# Side-chain replacements in a minibinder against RecX

The binder covered a surface near the N-terminus of the regulatory protein RecX from Vibrionaceae. This surface combined a loop bearing leucines and arginines, a helical stretch with exposed lysines, and a neighbouring patch of aromatic and aliphatic side chains. The binder, a helical protein of 87 residues, met it with three helices.

Target sequence: MGLLARRDHSELELRQKLAQKQYPSEDIDTAIEHCFYHGWIDDKRFAESMLRQGVLKGHGWQRICFDAKRKGISTPLLETAQENQQHDWYALAKELAVRRFGDYDGVLPEADFKQRSKWMRYLQSRGFNFDQINYALSSSD

Starting binder: MSEERARALMSTSERLIRRAERALRRGGIDALVDISAEILAFAMAVEDELEEEEEEEEEEEEEERLKRQTDELWRFFLALIREPRAQ

All structures, and every gain, loss or lack of change in affinity, were estimated by computation rather than measured. Each mutant was built on and compared with the reference, the best design up to that point. All replacements were in the binder.

## 1. Arg5Tyr/Ala37Gly

In helix 1, Arg5 hydrogen-bonded to the backbone of target Leu3; in helix 2, Ala37 rested on target Trp40. Predicted affinity increased, and the mutant became the reference. Tyr5 kept the hydrogen bond and also packed against Leu3, whereas Gly37 scarcely reached the tryptophan. A ring offering both a polar group and a nonpolar face plausibly suited this loop, although the two replacements were not separated.

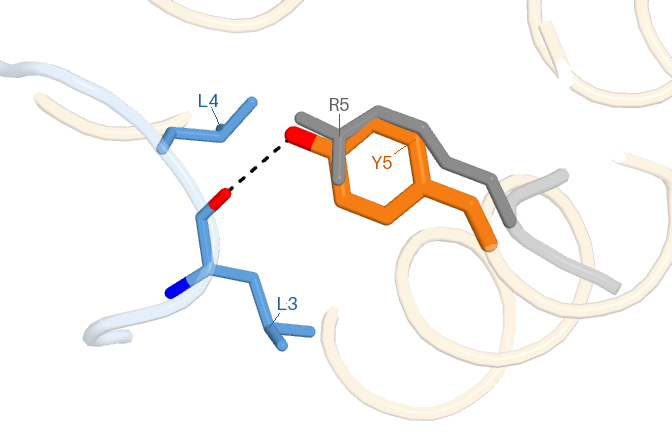
Arg5Tyr beside target Leu3 and Leu4, with the old side chain gray, the new one orange and target residues blue. Only one of the repeated predictions is pictured each time, with dashes for its possible hydrogen bonds; the description keeps to bonds found in a majority of the models.

## 2. Ala8Tyr/Glu47Asp

Ala8 in helix 1 grazed target Leu3, while Glu47 in helix 2 lay along target Lys17 and formed salt bridges with it and Lys21. The pair was predicted to weaken binding greatly. No reliable binding pose emerged, so neither new contacts nor a structural cause could be assigned.

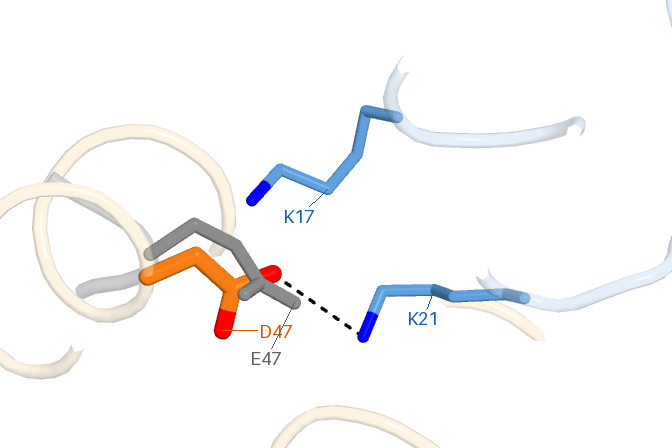
Glu47Asp with target Lys17 and Lys21.

## 3. Gly37Glu

Gly37 had only marginal contact with target Trp40. Predicted affinity was essentially unchanged, and the reference was kept. Glu37 packed on the tryptophan and binder Met44 reached target Glu13, but binder Asp48 lost its hydrogen bond to target His9. These changes may have offset one another.

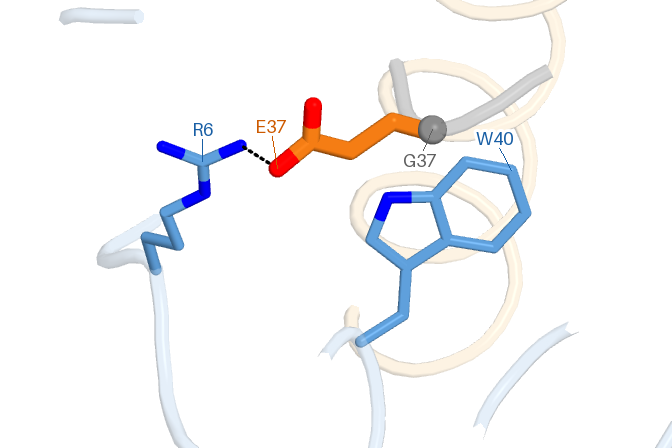
Gly37Glu near target Arg6 and Trp40.

## 4. Leu40Phe/Ala45Gly

Both positions lay in helix 2, where Leu40 contacted target Leu14 and Trp40, and Ala45 contacted target Leu4. These replacements were predicted to strengthen binding and were carried forward. Phe40 retained the leucine's partners and extended to target Cys35 and Ile41. Gly45 hardly met Leu4, but binder Glu49 now packed there, and binder Asp48 and Ile81 gained packing on target His9 and Thr30, respectively. Fuller occupation of the hydrophobic patch by the ring was a likely contribution, though the glycine may also have helped.

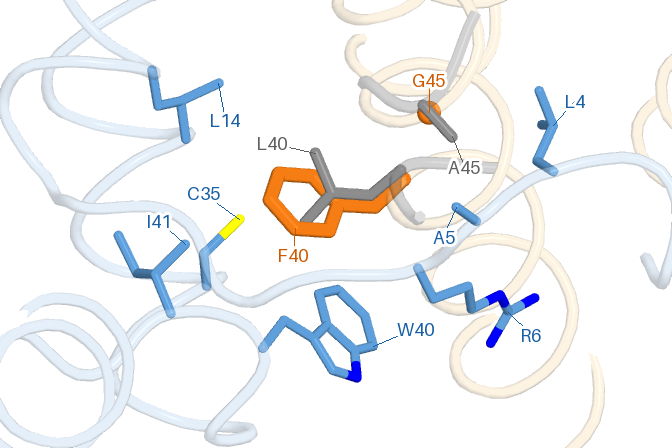
Leu40Phe/Ala45Gly among target Leu4, Ala5, Arg6, Leu14, Cys35, Trp40 and Ile41.

## 5. Tyr5Glu/Leu9Phe

Tyr5 both hydrogen-bonded to and packed on target Leu3, and Leu9, a turn further along helix 1, touched target Leu3 and Leu4. Predicted affinity decreased sharply. Glu5 barely reached Leu3, Phe9 contacted only that leucine, and binder Asp48 and Glu49 lost their packing on target His9 and Leu4. The hold on the N-terminal loop appeared to have loosened, perhaps because a carboxylate covered its leucines poorly or the larger ring fitted badly.

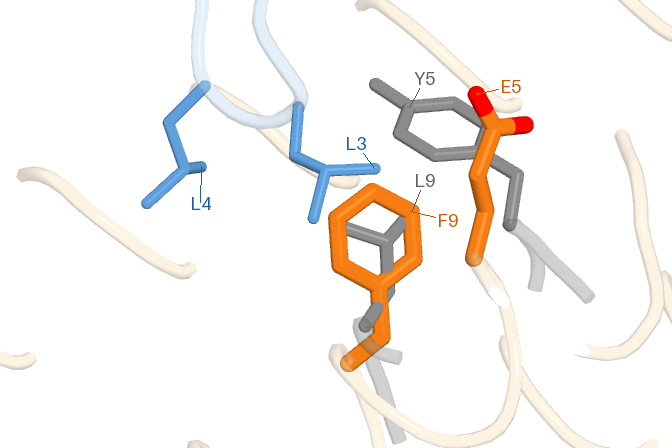
Tyr5Glu/Leu9Phe against target Leu3 and Leu4.

## 6. Glu47Gln/Arg82Asn

In the reference, Glu47 packed on target Lys17 and paired with Lys21, while Arg82 in helix 3 paired with target Asp27. The mutant showed a decrease in predicted affinity. Gln47 still lay against Lys17 and Asn82 brushed target Thr30, but the neutral amides formed no salt bridges. New contacts from binder Met44 and Asp48 to Lys17 apparently did not compensate, and the responsible replacement remained uncertain.

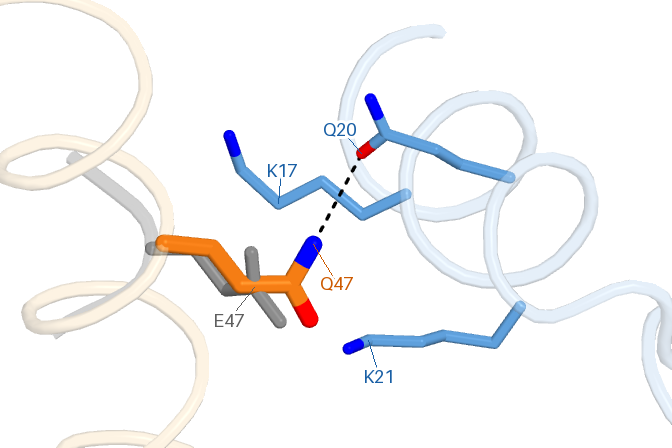
Glu47Gln near target Lys17, Gln20 and Lys21.

## 7. Gly45Trp/Ile81Tyr

Gly45 lay just within reach of target Leu4, and Ile81 in helix 3 sat against target Thr30, Ala31 and His34. Binding was predicted to weaken markedly. Trp45 contacted target Leu3 and Ala5, while binder Tyr5 lost Leu3 and binder Leu9 lost Leu4. Tyr81 shifted toward target His34, His38 and Trp40. The bulky rings seemed to gain their contacts by displacing existing ones, with the tryptophan possibly prising the loop from helix 1.

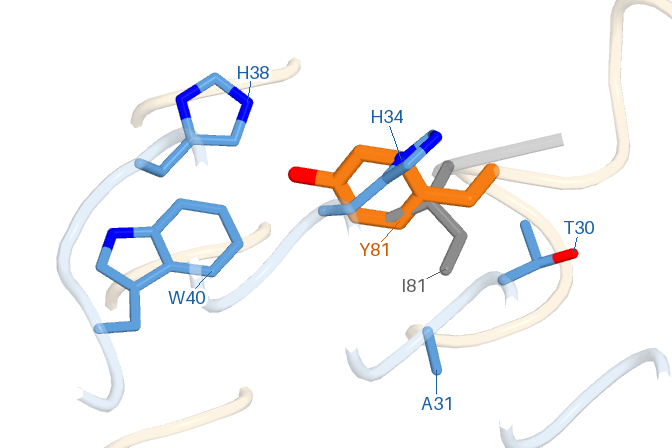
Ile81Tyr with target Thr30, Ala31, His34, His38 and Trp40.

## 8. Asp48Asn/Ile81Val

Asp48 in helix 2 formed a salt bridge with target Arg7 and both hydrogen-bonded to and packed on His9; Ile81 covered target Thr30, Ala31 and His34. Although chemically conservative, the replacements produced a large decrease in predicted affinity. Asn48 kept only a hydrogen bond to Arg7. Val81 packed on His34 and made a backbone hydrogen bond to it, but missed Thr30 and Ala31. The loss of charge, of nonpolar reach, or of both could have accounted for the result.

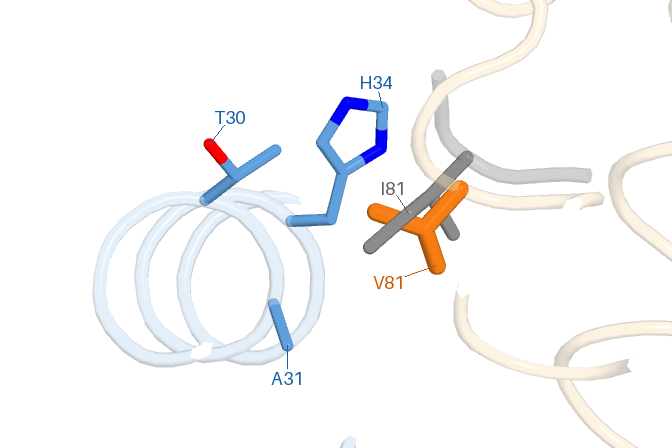
Ile81Val beside target Thr30, Ala31 and His34.

## 9. Leu9Asn/Glu47Asn

Leu9 lay against target Leu3 and Leu4, and Glu47 engaged target Lys17 and Lys21. Predicted affinity decreased steeply, and the complex could not be modelled with confidence. A short polar amide would be expected to cover the loop leucines poorly, but without a dependable structure this remained conjecture.

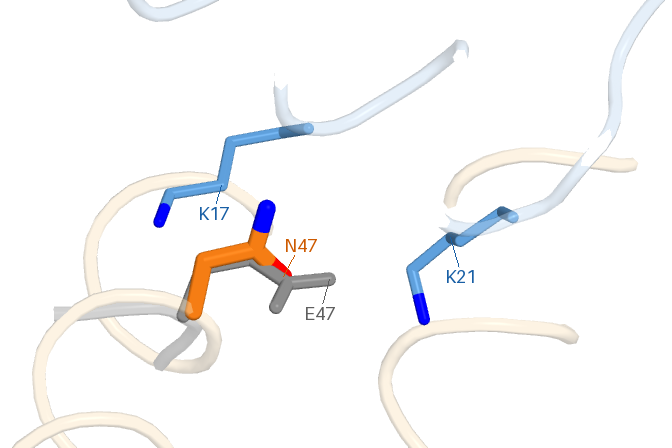
Glu47Asn with target Lys17 and Lys21.

## 10. Glu38Asp/Ile81Lys

Glu38 in helix 2 had no persistent partner, whereas Ile81 packed on target Thr30, Ala31 and His34. This combination was predicted to weaken binding severely. Asp38 grazed target Met1, Lys81 retained only Thr30, and binder Val33 came away from target His38. A flexible, charged chain was probably a poor substitute for the branched hydrophobe, although its effect was not isolated.

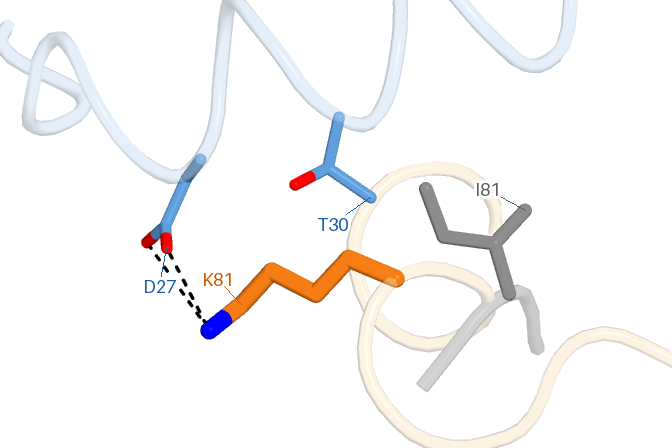
Ile81Lys near target Asp27 and Thr30, with the old binder superposed on the new pose.

## 11. Pro84Leu

Pro84, near the end of helix 3, made no lasting contact with the target. Its replacement increased predicted affinity, and this mutant became the reference. Leu84 only skimmed target His38, and the binder lost the salt bridge from Arg82 to target Asp27, along with packing from Asp48 on target His9 and from Ile81 on target Ala31. The contacts therefore did not explain the gain. Proline lacks the backbone amide hydrogen used in helical bonding, so leucine may have steadied the end of the helix.

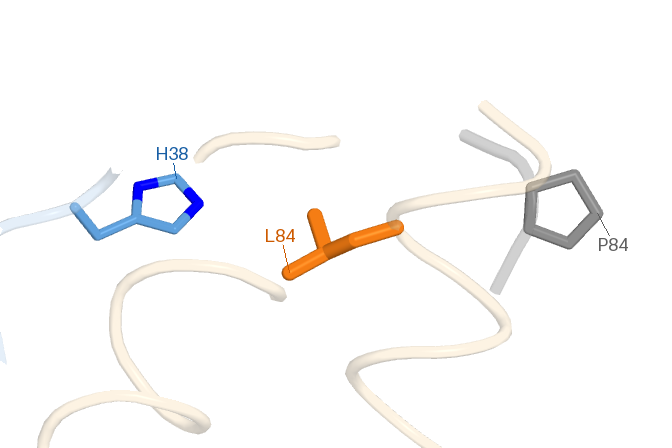
Pro84Leu beside target His38, with the old binder superposed on the new pose.

## 12. Tyr5Met/Asp48Leu

Tyr5 packed on target Leu3 and bonded to its backbone, while Asp48 held target Arg7 by a salt bridge and His9 by a hydrogen bond. Together the replacements were predicted to weaken binding. Met5 and Leu48 packed on Leu3 and Arg7, respectively, but those polar interactions disappeared, as did the contact of binder Glu49 with target Leu4. Nonpolar contact alone seemed insufficient at one or both positions.

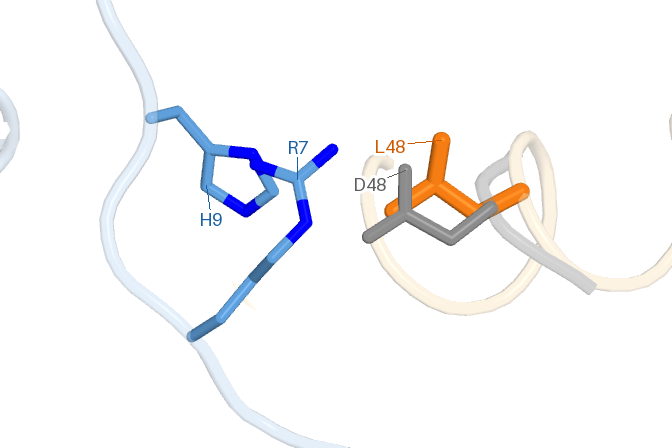
Asp48Leu with target Arg7 and His9.

## 13. Glu47Lys

Glu47 rested on target Lys17 and formed an ion pair with Lys21. Reversing its charge decreased predicted affinity. Lys47 still packed on Lys17 but brought a positive charge close to target Arg7. Binder Glu51 also lost its salt bridge to Lys17, and binder Trp74 its contact with Lys21. Repulsion within this basic region was the probable cause.

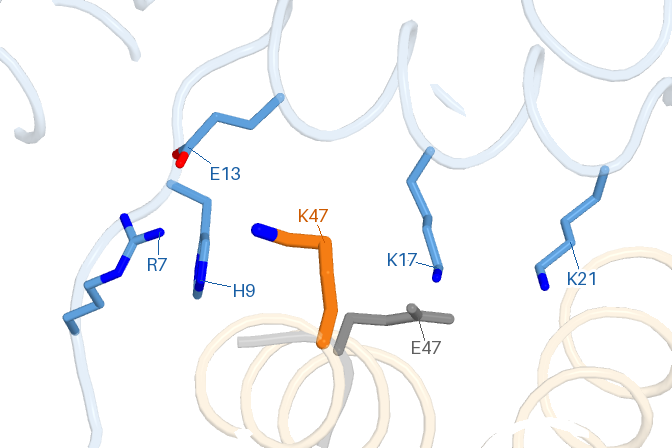
Glu47Lys among target Arg7, His9, Glu13, Lys17 and Lys21.

## 14. Glu47Asp

The same glutamate, packed on target Lys17 and paired with Lys21, was shortened by one methylene, this time without an accompanying replacement. Binding was predicted to weaken, though less than in mutant 2. Asp47 kept the packing and formed salt bridges to both lysines, so the contacts offered no evident explanation. The shorter chain may have required a less favourable geometry, and aspartate generally suits helices less well than glutamate.

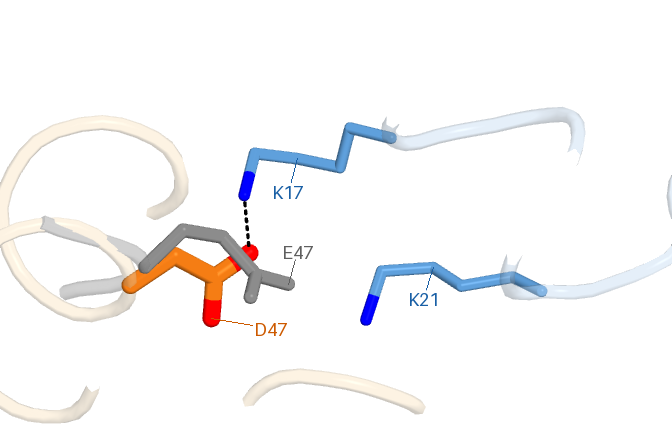
Glu47Asp between target Lys17 and Lys21.

## 15. Tyr5Met/Gly37Val

Tyr5 made polar and nonpolar contact with target Leu3, and Gly37 lay at the fringe of target Trp40. A large decrease in predicted affinity followed. Met5 packed on Leu3 without the hydrogen bond, Val37 packed on the tryptophan, and binder Glu49 again lost target Leu4. Both Met5 mutants fared poorly, consistent with a useful role for the tyrosine. Since glutamate had been tolerated at position 37, any penalty from valine more likely reflected its β-branching than size alone.

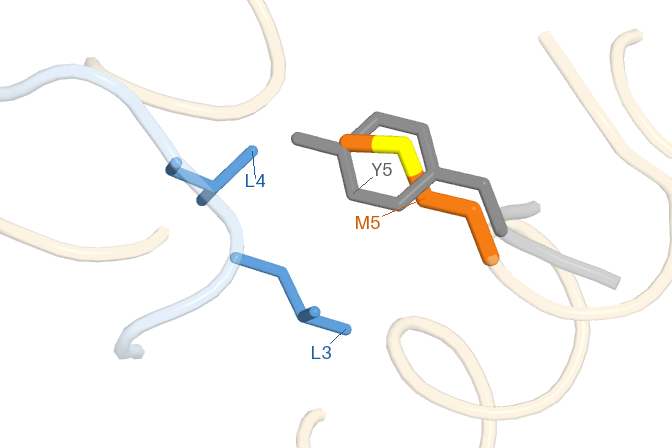
Tyr5Met beside target Leu3 and Leu4.

## 16. Glu47His

Here the contacts of Glu47 with target Lys17 and Lys21 were probed with an imidazole. Predicted affinity remained about the same, and the reference stood. His47 packed on Lys17 without a salt bridge, while target Lys21 gained a hydrogen bond from binder Thr70 and packing from binder Asp71. A negative charge at position 47 thus appeared dispensable, perhaps when other residues attended to Lys21.

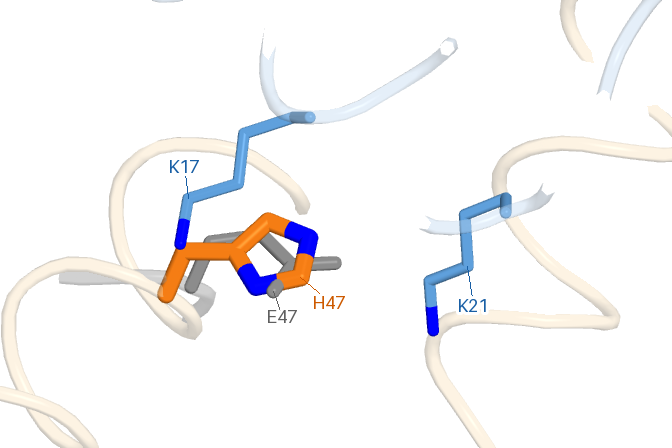
His47 replacing Glu47 near target Lys17 and Lys21.

## 17. Ala8Tyr/Arg19Val

Within helix 1, Ala8 lightly touched target Leu3, and Arg19 had no stable partner. The predicted effect on binding was neutral, and neither replacement was retained. Tyr8 packed on target Met1 and Val19 stayed out of steady contact, but binder Leu9 lost target Leu3 and Leu4. One hold on the N-terminus had apparently been exchanged for another.

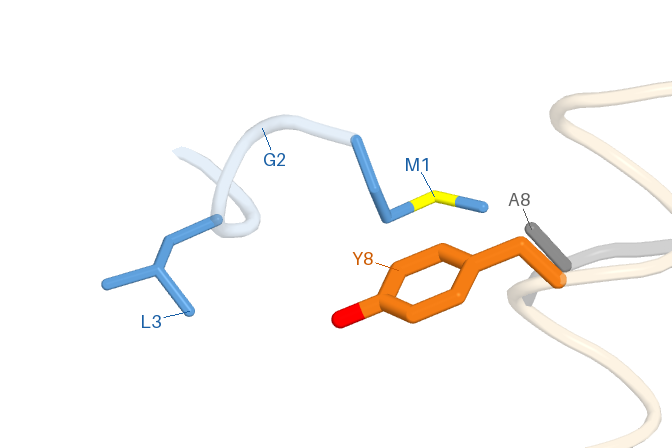
Ala8Tyr with target Met1, Gly2 and Leu3.

## 18. Ala41Glu/Glu47Gln

Ala41 in helix 2 packed on target Arg6, and Glu47 contacted target Lys17 and Lys21. Predicted affinity decreased. Glu41 kept Arg6 and hydrogen-bonded to target His9, while binder Asp48 lost its own bond to that histidine and paired with Lys17. Gln47 packed on Lys17 and hydrogen-bonded to its backbone and to target Gln20, but gave up the salt bridge to Lys21. The new bonds seemed to replace existing interactions without improving on them.

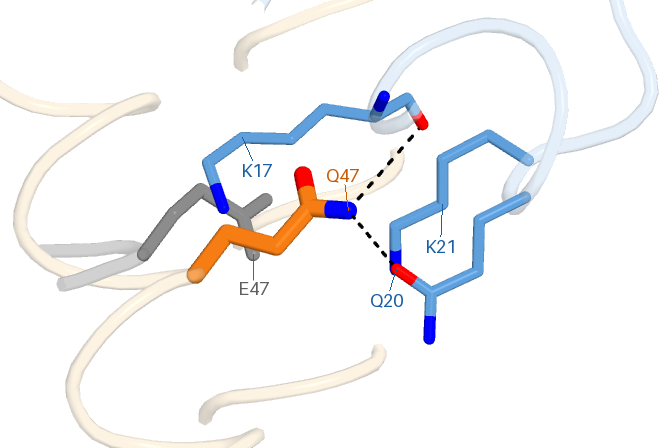
Glu47Gln beside target Lys17, Gln20 and Lys21.

## What the predictions favoured at this surface

The best design was mutant 11, carrying Arg5Tyr/Ala37Gly/Leu40Phe/Ala45Gly/Pro84Leu. Its predicted affinity was far higher than that of the starting binder, and its interface was modelled with confidence.

Final binder: MSEEYARALMSTSERLIRRAERALRRGGIDALVDISGEIFAFAMGVEDELEEEEEEEEEEEEEERLKRQTDELWRFFLALIRELRAQ

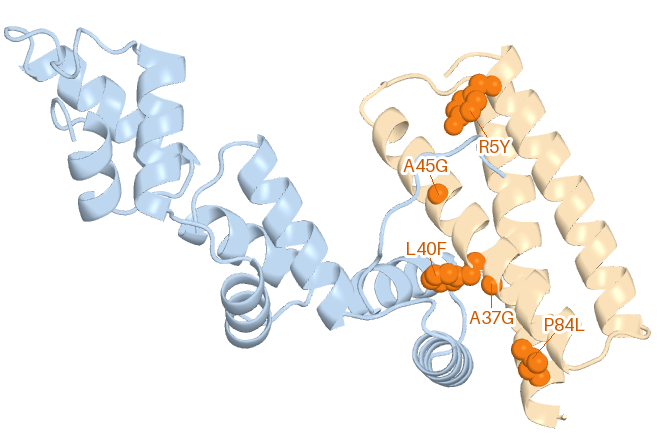
The final complex, with the target pale blue, the binder pale orange and side chains differing from the start shown as orange spheres.

The predictions favoured an aromatic centre, with binder Phe40 against target Leu14, Cys35, Trp40 and Ile41. It was flanked by binder Phe77 and Trp74, whose roles were not tested. Binder Ile81 supplied a branched hydrophobe against target Thr30 and His34; every mutant replacing it had much lower predicted affinity, though each carried another replacement. Nearby, leucine was preferred to proline at binder position 84.

At the target's N-terminal loop, the favoured arrangement combined binder Tyr5, which packed and hydrogen-bonded, with aliphatic Leu9 and small residues at positions 41 and 45. The basic region was met by binder Asp48 at target Arg7 and His9, and by binder Glu47, Glu51 and Asp71 at target Lys17 and Lys21. Position 47 accepted histidine about as well as glutamate.

The predictions argued against lysine or aspartate at binder position 47. On the less direct evidence of paired replacements, they also disfavoured bulk at 45, valine at 37, removal of the charge at 48, and loss of the hydrogen bond at 5. Added contacts were of little predicted value when they displaced those already in place.